The target is a P-II family nitrogen regulator from Nitrososphaerota.

Target sequence: MAGEKMNLPFEVSYSEKPSKQSKGMKRLAVIVKPENLDSMISSLREMGLEATIYDVRGAGKEKQRVASGRGSGTSDLGYTTRKVVATVVKSDDVDQVVEKMKTALAGDKAVVMISQVDDLVMI

Starting nanobody (VHH), numbered sequentially along the chain: QLQLVESGGGLVQAGGSMRLSCAASATIFSLDLGWHRQAPGKQRELVAKIDFDDTDYDDSVKGRFTISRDNTKNTVYLQMNSLKVEDTAVYYCAASAVFSLSGPRWGQGTQVTVSS

Predicted starting complex, target first:
């Protein structure tokens, strides 16, 4: 059923690029602490890239808020404040852009989500 | 903000050659790049573009013009050979990130005049 199956794998032996893959693009979404936002945006601008910024909260750190269900009167699930900085780049550029992102973090750690972009259309 | 500056234009005899350069204020390795031109009284038209290793040319310049890039110098080039009077125009460099909310950036243009 899936259209991906008919779009078989491939082979670099194709002499013509399929229209669906003509751009070879990846979405990069890096999750950073708020204090690293400005340096991240500046680094992307140095590369001529534009980005979108999302205000998010991370969940998954253990804070032990309501161990017995009778804890404090307020429940704190340990949400952390983060920013997602997202852009789209050519697949060939991913490694260089990720390296620039690492430099912008100045030793802090971050998660970068990398996903395929089938098309990017201006309307 | 990305800035583009064209250079290399001028006066050249028909049949001659000329190379245009476009210097970018940011790294260009991730950008889509192209050259356009505008002759007097005509609309701006695409001349050549480069996307990854793929180049594409307007039919009127195929075989005579070559677009190339030097990522270490953040510069894109247009080598123009076998120039004709019809190639007389202001030539503009254009660049855009693949993802752009602001659209492509243009240089100020460089005049190319081909005399017979």
């Amino acid at each position: 059923m899936a259209g991906e199956k008919m779009n078989l794998p491939f082979e670099v032996s194709y002499s013509e690029k399929p229209s669906k893959q003509s751009k070879g693009m990846k979405r990069l979404a890096v999750i950073v602490k708020p204090e690293n936002l400005d340096s991240m945006i500046s680094s992307l601008r140095e590369m001529g890239l534009e980005a979108t910024i999302y205000d998010v909260r991370g969940a998954g750190k253990e804070k032990q808020r309501v161990a017995s269900g009778r804890g404090s009167g307020t429940s704190d699930l340990g949400y952390t404040t983060r920013k997602v900085v997202a852009t789209v780049v050519k697949s060939d550029d991913v490694d260089q852009v990720v390296e620039k992102m690492k430099t912008a973090l100045a030793g802090d750690k971050a998660v970068v989500m990398i996903s395929q972009v089938d098309d990017l259309v201006m309307i | 903000q990305l800035q583009l500056v064209e250079s290399g234009g001028g006066l050249v005899q028909a049949g001659g050659s000329m190379r245009l350069s476009c210097a970018a204020s940011a790294t260009i390795f991730s950008l889509d790049l192209g050259w356009h031109r505008q002759a007097p009284g005509k609309q701006r038209e695409l001349v050549a573009k480069i996307d990854f290793d793929d180049t594409d040319y307007d039919d009127s310049v195929k075989g005579r013009f070559t677009i190339s890039r030097d990522n270490t110098k953040n510069t894109v080039y247009l080598q123009m050979n076998s120039l004709k009077v019809e190639d007389t125009a202001v030539y503009y460099c254009a660049a855009s990130a693949v993802f752009s909310l602001s659209g492509p950036r243009w240089g100020q243009g460089t005049q190319v005049t081909v005399s017979s």

All structures and effects on binding here are computed rather than measured, and reflect how a structure prediction model judges each interface.

Trial 1 makes the swap D51E in the binder's CDR2. The starting design cannot be placed reliably on the target, so D51 has no contacts to describe. The variant outperforms the start in silico by a wide margin and becomes the best design so far. Glutamate keeps the negative charge and reaches one methylene farther, but E51 finds no lasting partner on the target, so direct contacts do not explain the gain.

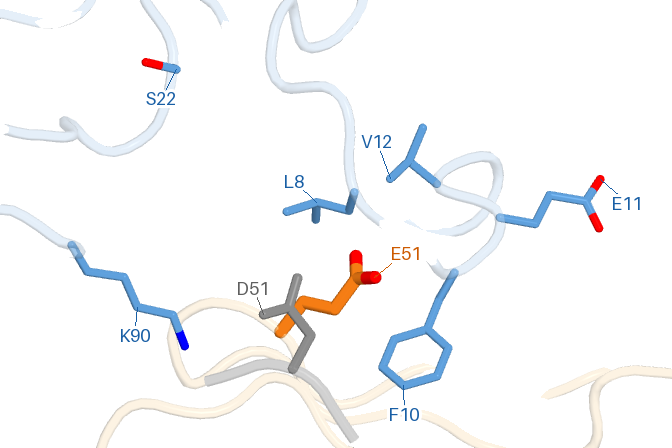
The D51E swap, with the old side chain in gray, the new one in orange and target residues, including F10, V12 and K90, in blue. Throughout, dashed lines are the polar contacts of just the one model drawn; only those that persist from model to model count as bonds in the text.

Trial 2 tests D32N in CDR1, where the aspartate forms a salt bridge with target K90. The swap is computed to be roughly neutral, and D32 stays. Asparagine has a similar shape without the charge, and it makes no persistent contact with the target. The salt bridge therefore seems to contribute little on balance.

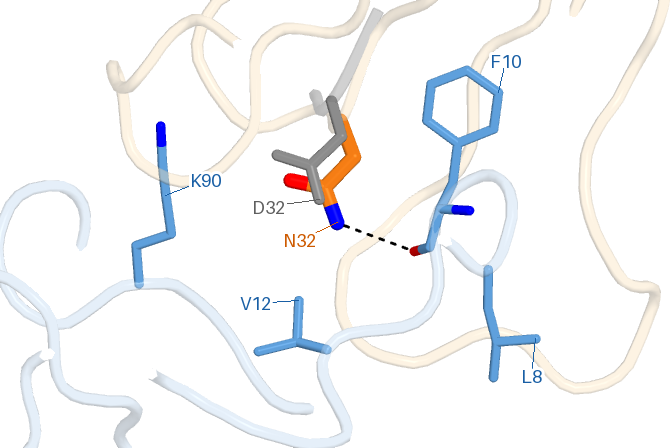
D32N beside target L8, F10, V12 and K90.

Trial 3 combines D56F+L101H. D56, in CDR2, has no stable target contact, while L101, in CDR3, hydrogen bonds through its backbone to target E50. In silico the pair about matches the best design so far and is not kept. F56 also stays unengaged. H101 retains the backbone bond and adds a hydrogen bond to the backbone of target A51, but binder F99 loses its packing against target T52. The gain and loss may offset each other.

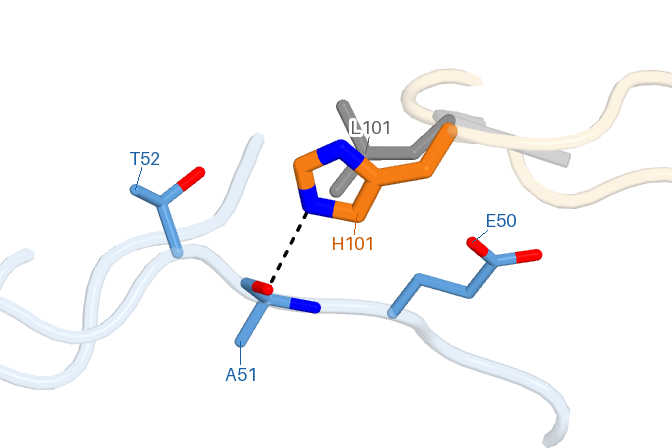
L101H with target E50, A51 and T52.

Trial 4 introduces S30N in CDR1, at a serine that hydrogen bonds to the backbone of target M47. The swap is computed to be unfavorable. N30 preserves that bond and also rests against target L49 and D93, while binder T27 gives up a hydrogen bond to the backbone of target E46. The larger amide may fit this spot less comfortably, even though it touches more of the target.

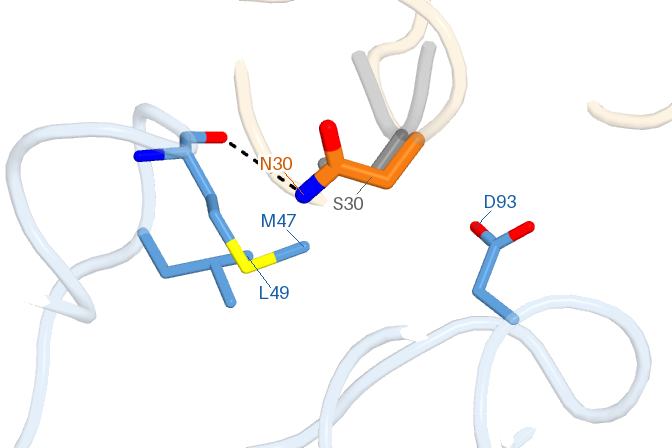
S30N among target M47, L49 and D93.

Trial 5 changes neighboring CDR1 residues with D32G+L33F. D32 pairs with target K90, and L33 has no regular contact with the target. The variant underperforms severely in silico, and no reliable binding pose emerges. Since D32N was tolerated, losing the salt bridge is unlikely to be the whole cause. Glycine may loosen the loop, or phenylalanine may crowd the binder's own structure, but the trial cannot separate these effects.

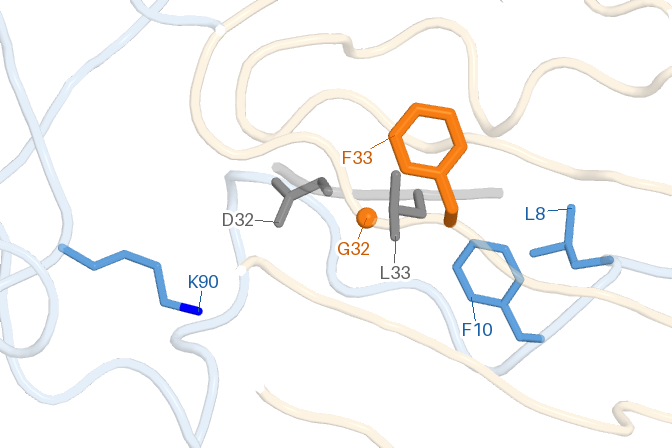
D32G+L33F with target L8, F10 and K90.

Trial 6 applies T27Y+D53T. In CDR1, T27 shares a backbone-to-backbone hydrogen bond with target E46 and also bonds to that backbone through its side chain. In CDR2, D53 lies near the similarly charged target D92. The pair is computed to be favorable and joins D51E in the best design so far. Y27 keeps the bond between backbones and packs against target E46, M47 and K100. T53 has no steady partner, and binder V98 comes away from target M25. Broader aromatic packing and relief of charge repulsion could both help, so this trial alone credits neither swap.

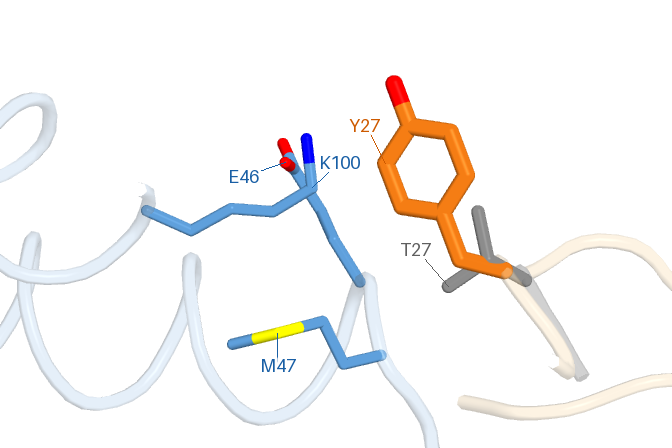
T27Y alongside target E46, M47 and K100.

Trial 7 makes K49G+E51N in CDR2. K49 has no sustained target contact, and E51 only grazes target K90. Together the swaps are computed to be strongly unfavorable. G49 brushes target V12, N51 still grazes K90, and the binder shifts position. Binder F52 stops packing against target K90, while binder V98 trades target V88 and V89 for M25. The oppositely charged residues at 49 and 51 may support the binding geometry indirectly.

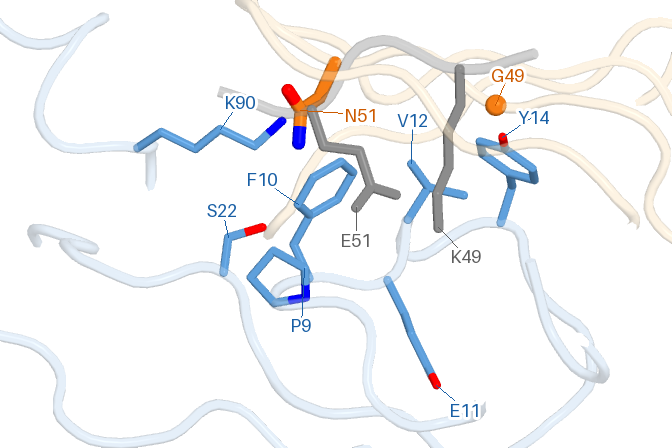
K49G+E51N with target residues including F10, V12 and K90.

Trial 8 tests F29L in CDR1, where the phenylalanine nestles against target M47, D93, Q96 and V97, all in helices. This variant greatly underperforms the best design so far in silico. L29 makes only glancing contact with target K90 and D93, and binder Y27 loses its hold on target K100. Leucine is hydrophobic too, so the site appears to need the reach and flat face of the ring.

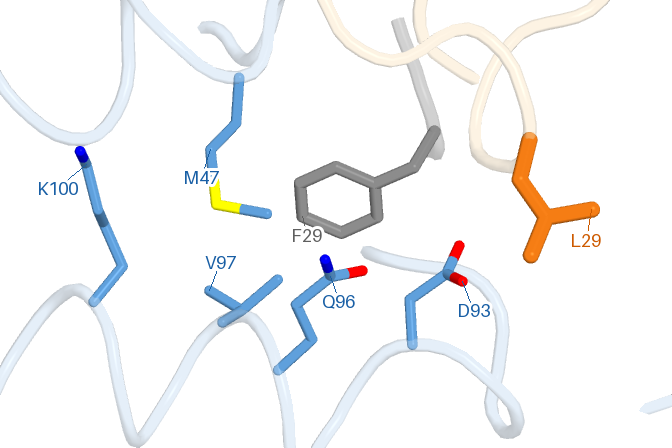
F29L with target M47, D93, Q96, V97 and K100.

Trial 9 pairs F52S+F99I. F52, in CDR2, lies against target M25 and K90, and F99, in CDR3, spans target E50, A51, T52, V88 and L120. The combination underperforms in silico. S52 just reaches K90, and I99 holds on to only V88 and L120. The shorter, branched isoleucine probably covers this patch too poorly, although either swap could contribute to the decline.

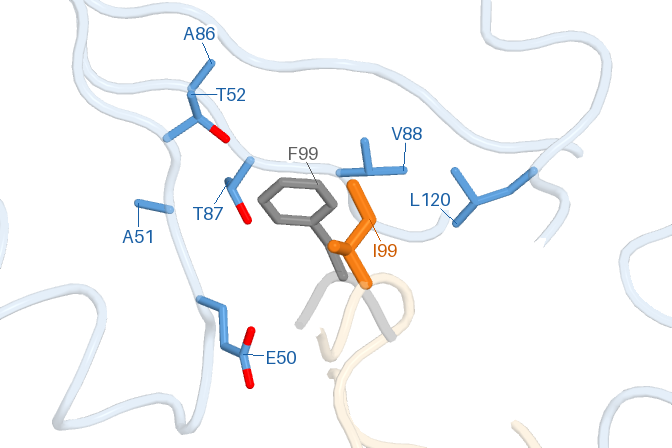
F99I with target residues including E50, A51, T52, V88 and L120.

Trial 10 places L31W in CDR1. The leucine sits against target G48 and hydrogen bonds through its backbone to target K90. The computed effect is highly unfavorable. W31 keeps both interactions, but its neighbors suffer: binder Y27 loses its backbone bond with target E46 and its packing against target K100, and binder F29 parts from target V97. The bulky indole plausibly pushes the rest of the loop away from the helices.

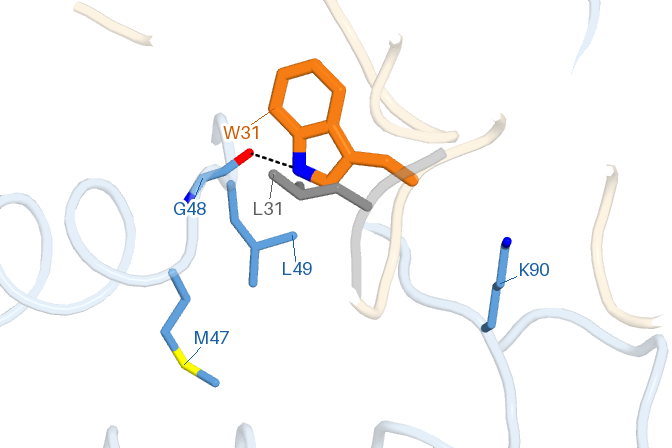
L31W next to target M47, G48, L49 and K90.

Trial 11 makes E51S+F99Q, replacing the glutamate that skims target K90 and the ring that covers target E50, A51, T52, V88 and L120. In silico the variant underperforms by a large margin. S51 still skims K90. Q99 hydrogen bonds to target T52 and the backbone of V88, and packs against T87 and V88. Binder V98 gains contact with target M25, but binder S100 and S102 lose hydrogen bonds to target E50. New polar bonds seem a poor exchange for nonpolar coverage here, though E51S may share the blame.

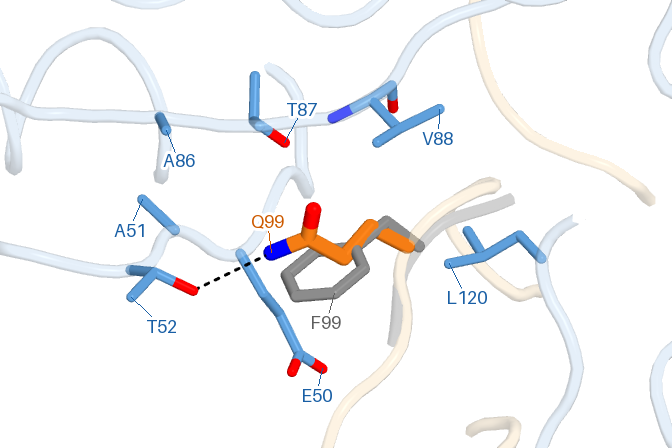
F99Q with target residues including E50, T52, T87 and V88.

Trial 12 tries K49M alone, at the CDR2 lysine that has no consistent target partner. The swap is computed to be very unfavorable, and the binder can no longer be positioned with confidence. Target contacts do not account for this. Methionine is nearly as long as lysine but uncharged, which suggests that the charged tip matters, perhaps in organizing the binder's own surface. That reading also fits trial 7.

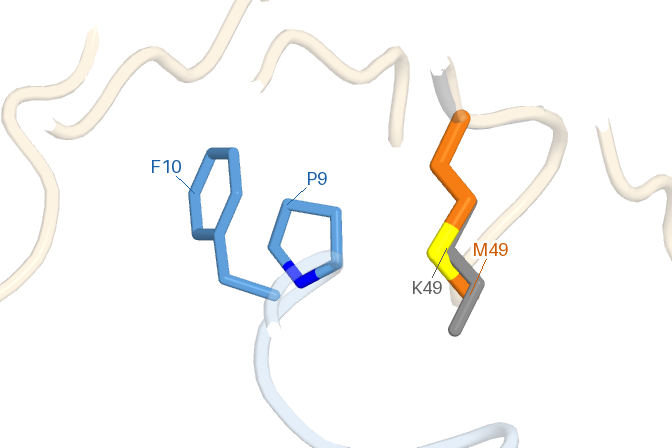
K49M laid onto the earlier design's pose, near target P9 and F10.

Trial 13 returns to CDR1 with L31F, replacing the leucine that contacts target G48 and bonds through its backbone to target K90. The variant heavily underperforms in silico and yields no trustworthy pose, so its contacts cannot be read. Taken with L31W, the result suggests that the space over target G48 accommodates leucine but not an aromatic ring.

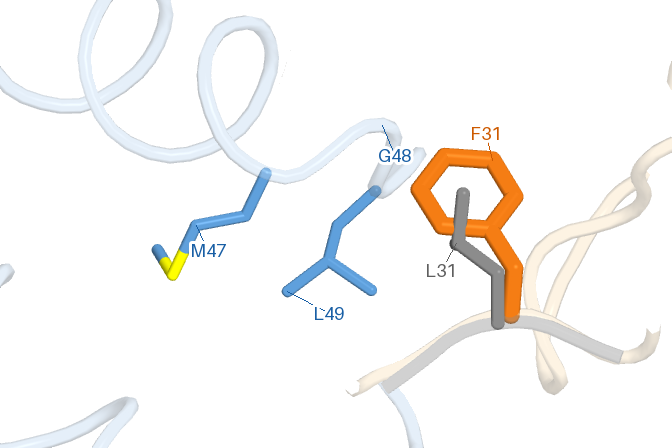
L31F laid onto the earlier design's pose, with target M47, G48 and L49.

Trial 14 makes F52G, removing the CDR2 side chain that leans on target M25 and K90. It outperforms the best design so far in silico and is carried forward. G52 has only slight contact with K90, while binder V98 now packs against target M25 and leaves target V88 and V89. Removing the ring may let CDR3 settle differently, or glycine may suit the shape of CDR2. The ring being dispensable also makes F99I the likelier culprit in trial 9, though serine need not behave like glycine.

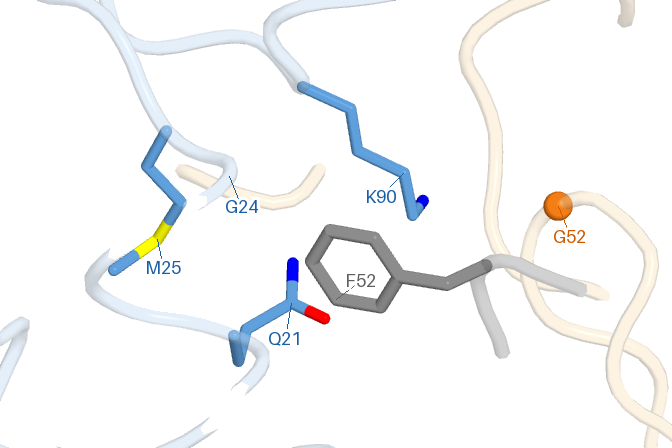
F52G with target Q21, G24, M25 and K90.

Trial 15 tests F99M, at the CDR3 ring lying across target E50, A51, T52, V88 and L120. The computed result is essentially unchanged, and F99 is retained. M99 packs against target A51, T87, V88 and L120, while binder V98 regains target V88 and V89 and loses K90. A long, flexible, nonpolar side chain can apparently stand in for the ring, so reach and hydrophobicity may matter more here than aromaticity.

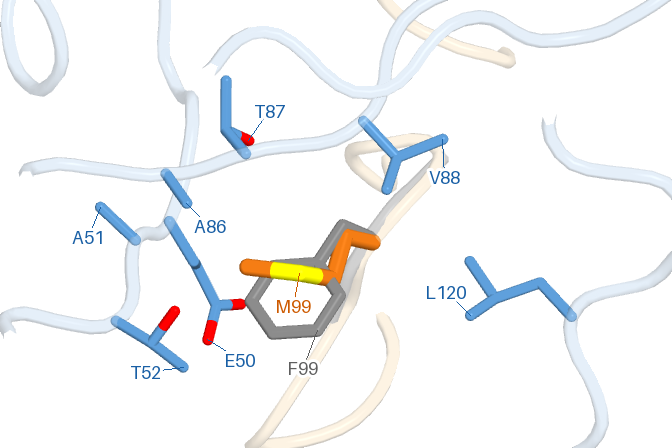
F99M with the old binder laid onto the new pose, among target residues including A51, T87, V88 and L120.

Trial 16 reverses an earlier swap with Y27T. The tyrosine bonds backbone to backbone with target E46 and lies against E46, M47 and K100. The reversal is computed to be unfavorable. T27 keeps the bond between backbones and recovers its side-chain bond to the E46 backbone, but the packing disappears and the pose moves. With position 27 changed alone, the comparison supports a benefit from tyrosine itself, probably through its broad contact surface.

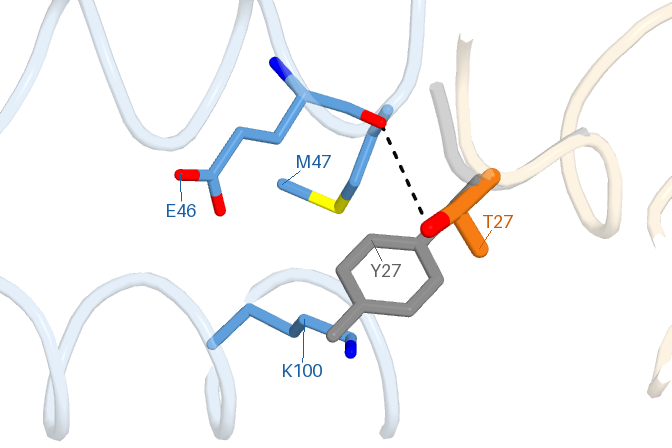
Y27T beside target E46, M47 and K100.

Trial 17 combines F99A+S100T in CDR3. F99 covers target E50, A51, T52, V88 and L120, and S100 hydrogen bonds to target E50. The pair underperforms sharply in silico. A99 reaches only target V88, whereas T100 keeps the hydrogen bond and adds packing against target M122. The space left by the missing ring is the more likely cause, although neither swap is tested alone.

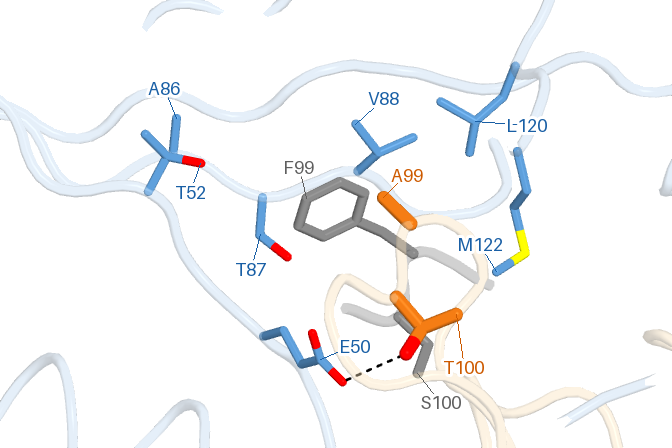
F99A+S100T with target residues including E50, V88, L120 and M122.

Trial 18 repeats S30N in the current background, where the serine rests against target D93. The swap is again computed to be unfavorable. N30 hydrogen bonds to the backbone of target M47 and packs against L49 and D93. The binder shifts, and its V98 picks up target V88 and V89. As in trial 4, added contacts bring no predicted benefit, which suggests that a small residue lets CDR1 sit better.

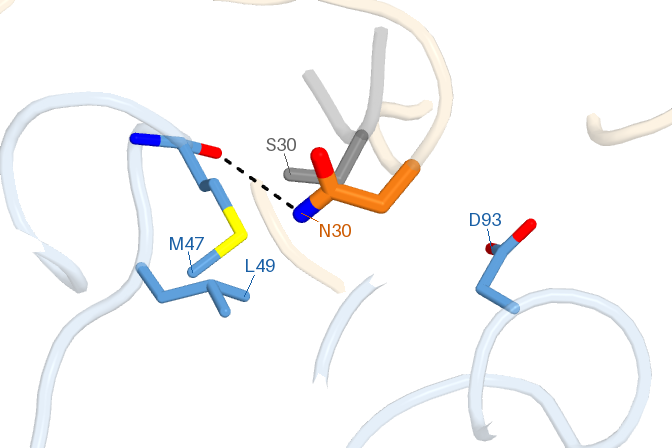
S30N with target M47, L49 and D93.

The best design overall comes from trial 14. It carries T27Y+D51E+F52G+D53T, far outperforms the start in silico, and has a confidently predicted interface.

Final sequence: QLQLVESGGGLVQAGGSMRLSCAASAYIFSLDLGWHRQAPGKQRELVAKIEGTDTDYDDSVKGRFTISRDNTKNTVYLQMNSLKVEDTAVYYCAASAVFSLSGPRWGQGTQVTVSS

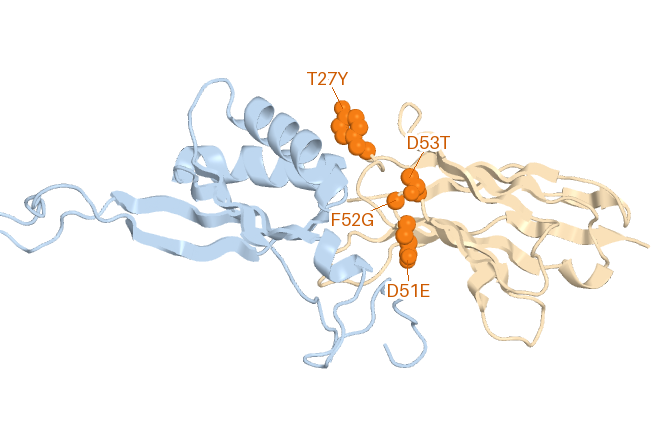
The whole final complex, with the target in pale blue, the binder in pale orange and the side chains that differ from the start as orange spheres.

Against this target, the predictions favor an interface carried by CDR1 and CDR3. In CDR1, aromatic residues at 27 and 29 cover the target's helices, with tyrosine against E46, M47 and K100, and phenylalanine against M47, D93, Q96, V97 and K100. Beside them, a small serine is preferred at binder position 30, and leucine at 31 over target G48. Binder D32 forms a salt bridge with target K90, though asparagine does about as well.

In CDR3, the predictions favor a large nonpolar side chain at 99, either phenylalanine or methionine, reaching target A51, V88 and L120. Binder A97 packs against target L49 and binder V98 against target M25 and K90, while binder S100, L101 and S102 hydrogen bond to target E50, partly through their backbones. CDR2 seems to act more indirectly. Its favored combination is lysine at 49, glutamate at 51, glycine at 52 and threonine at 53, the last never tested alone.

The computed results argue against aromatic bulk at binder position 31, asparagine at 30, smaller replacements for the rings at 27 and 29, and loss of the charge at 49. Short or polar residues at 99 and the D32G+L33F combination also look best avoided, although that evidence comes only from paired swaps.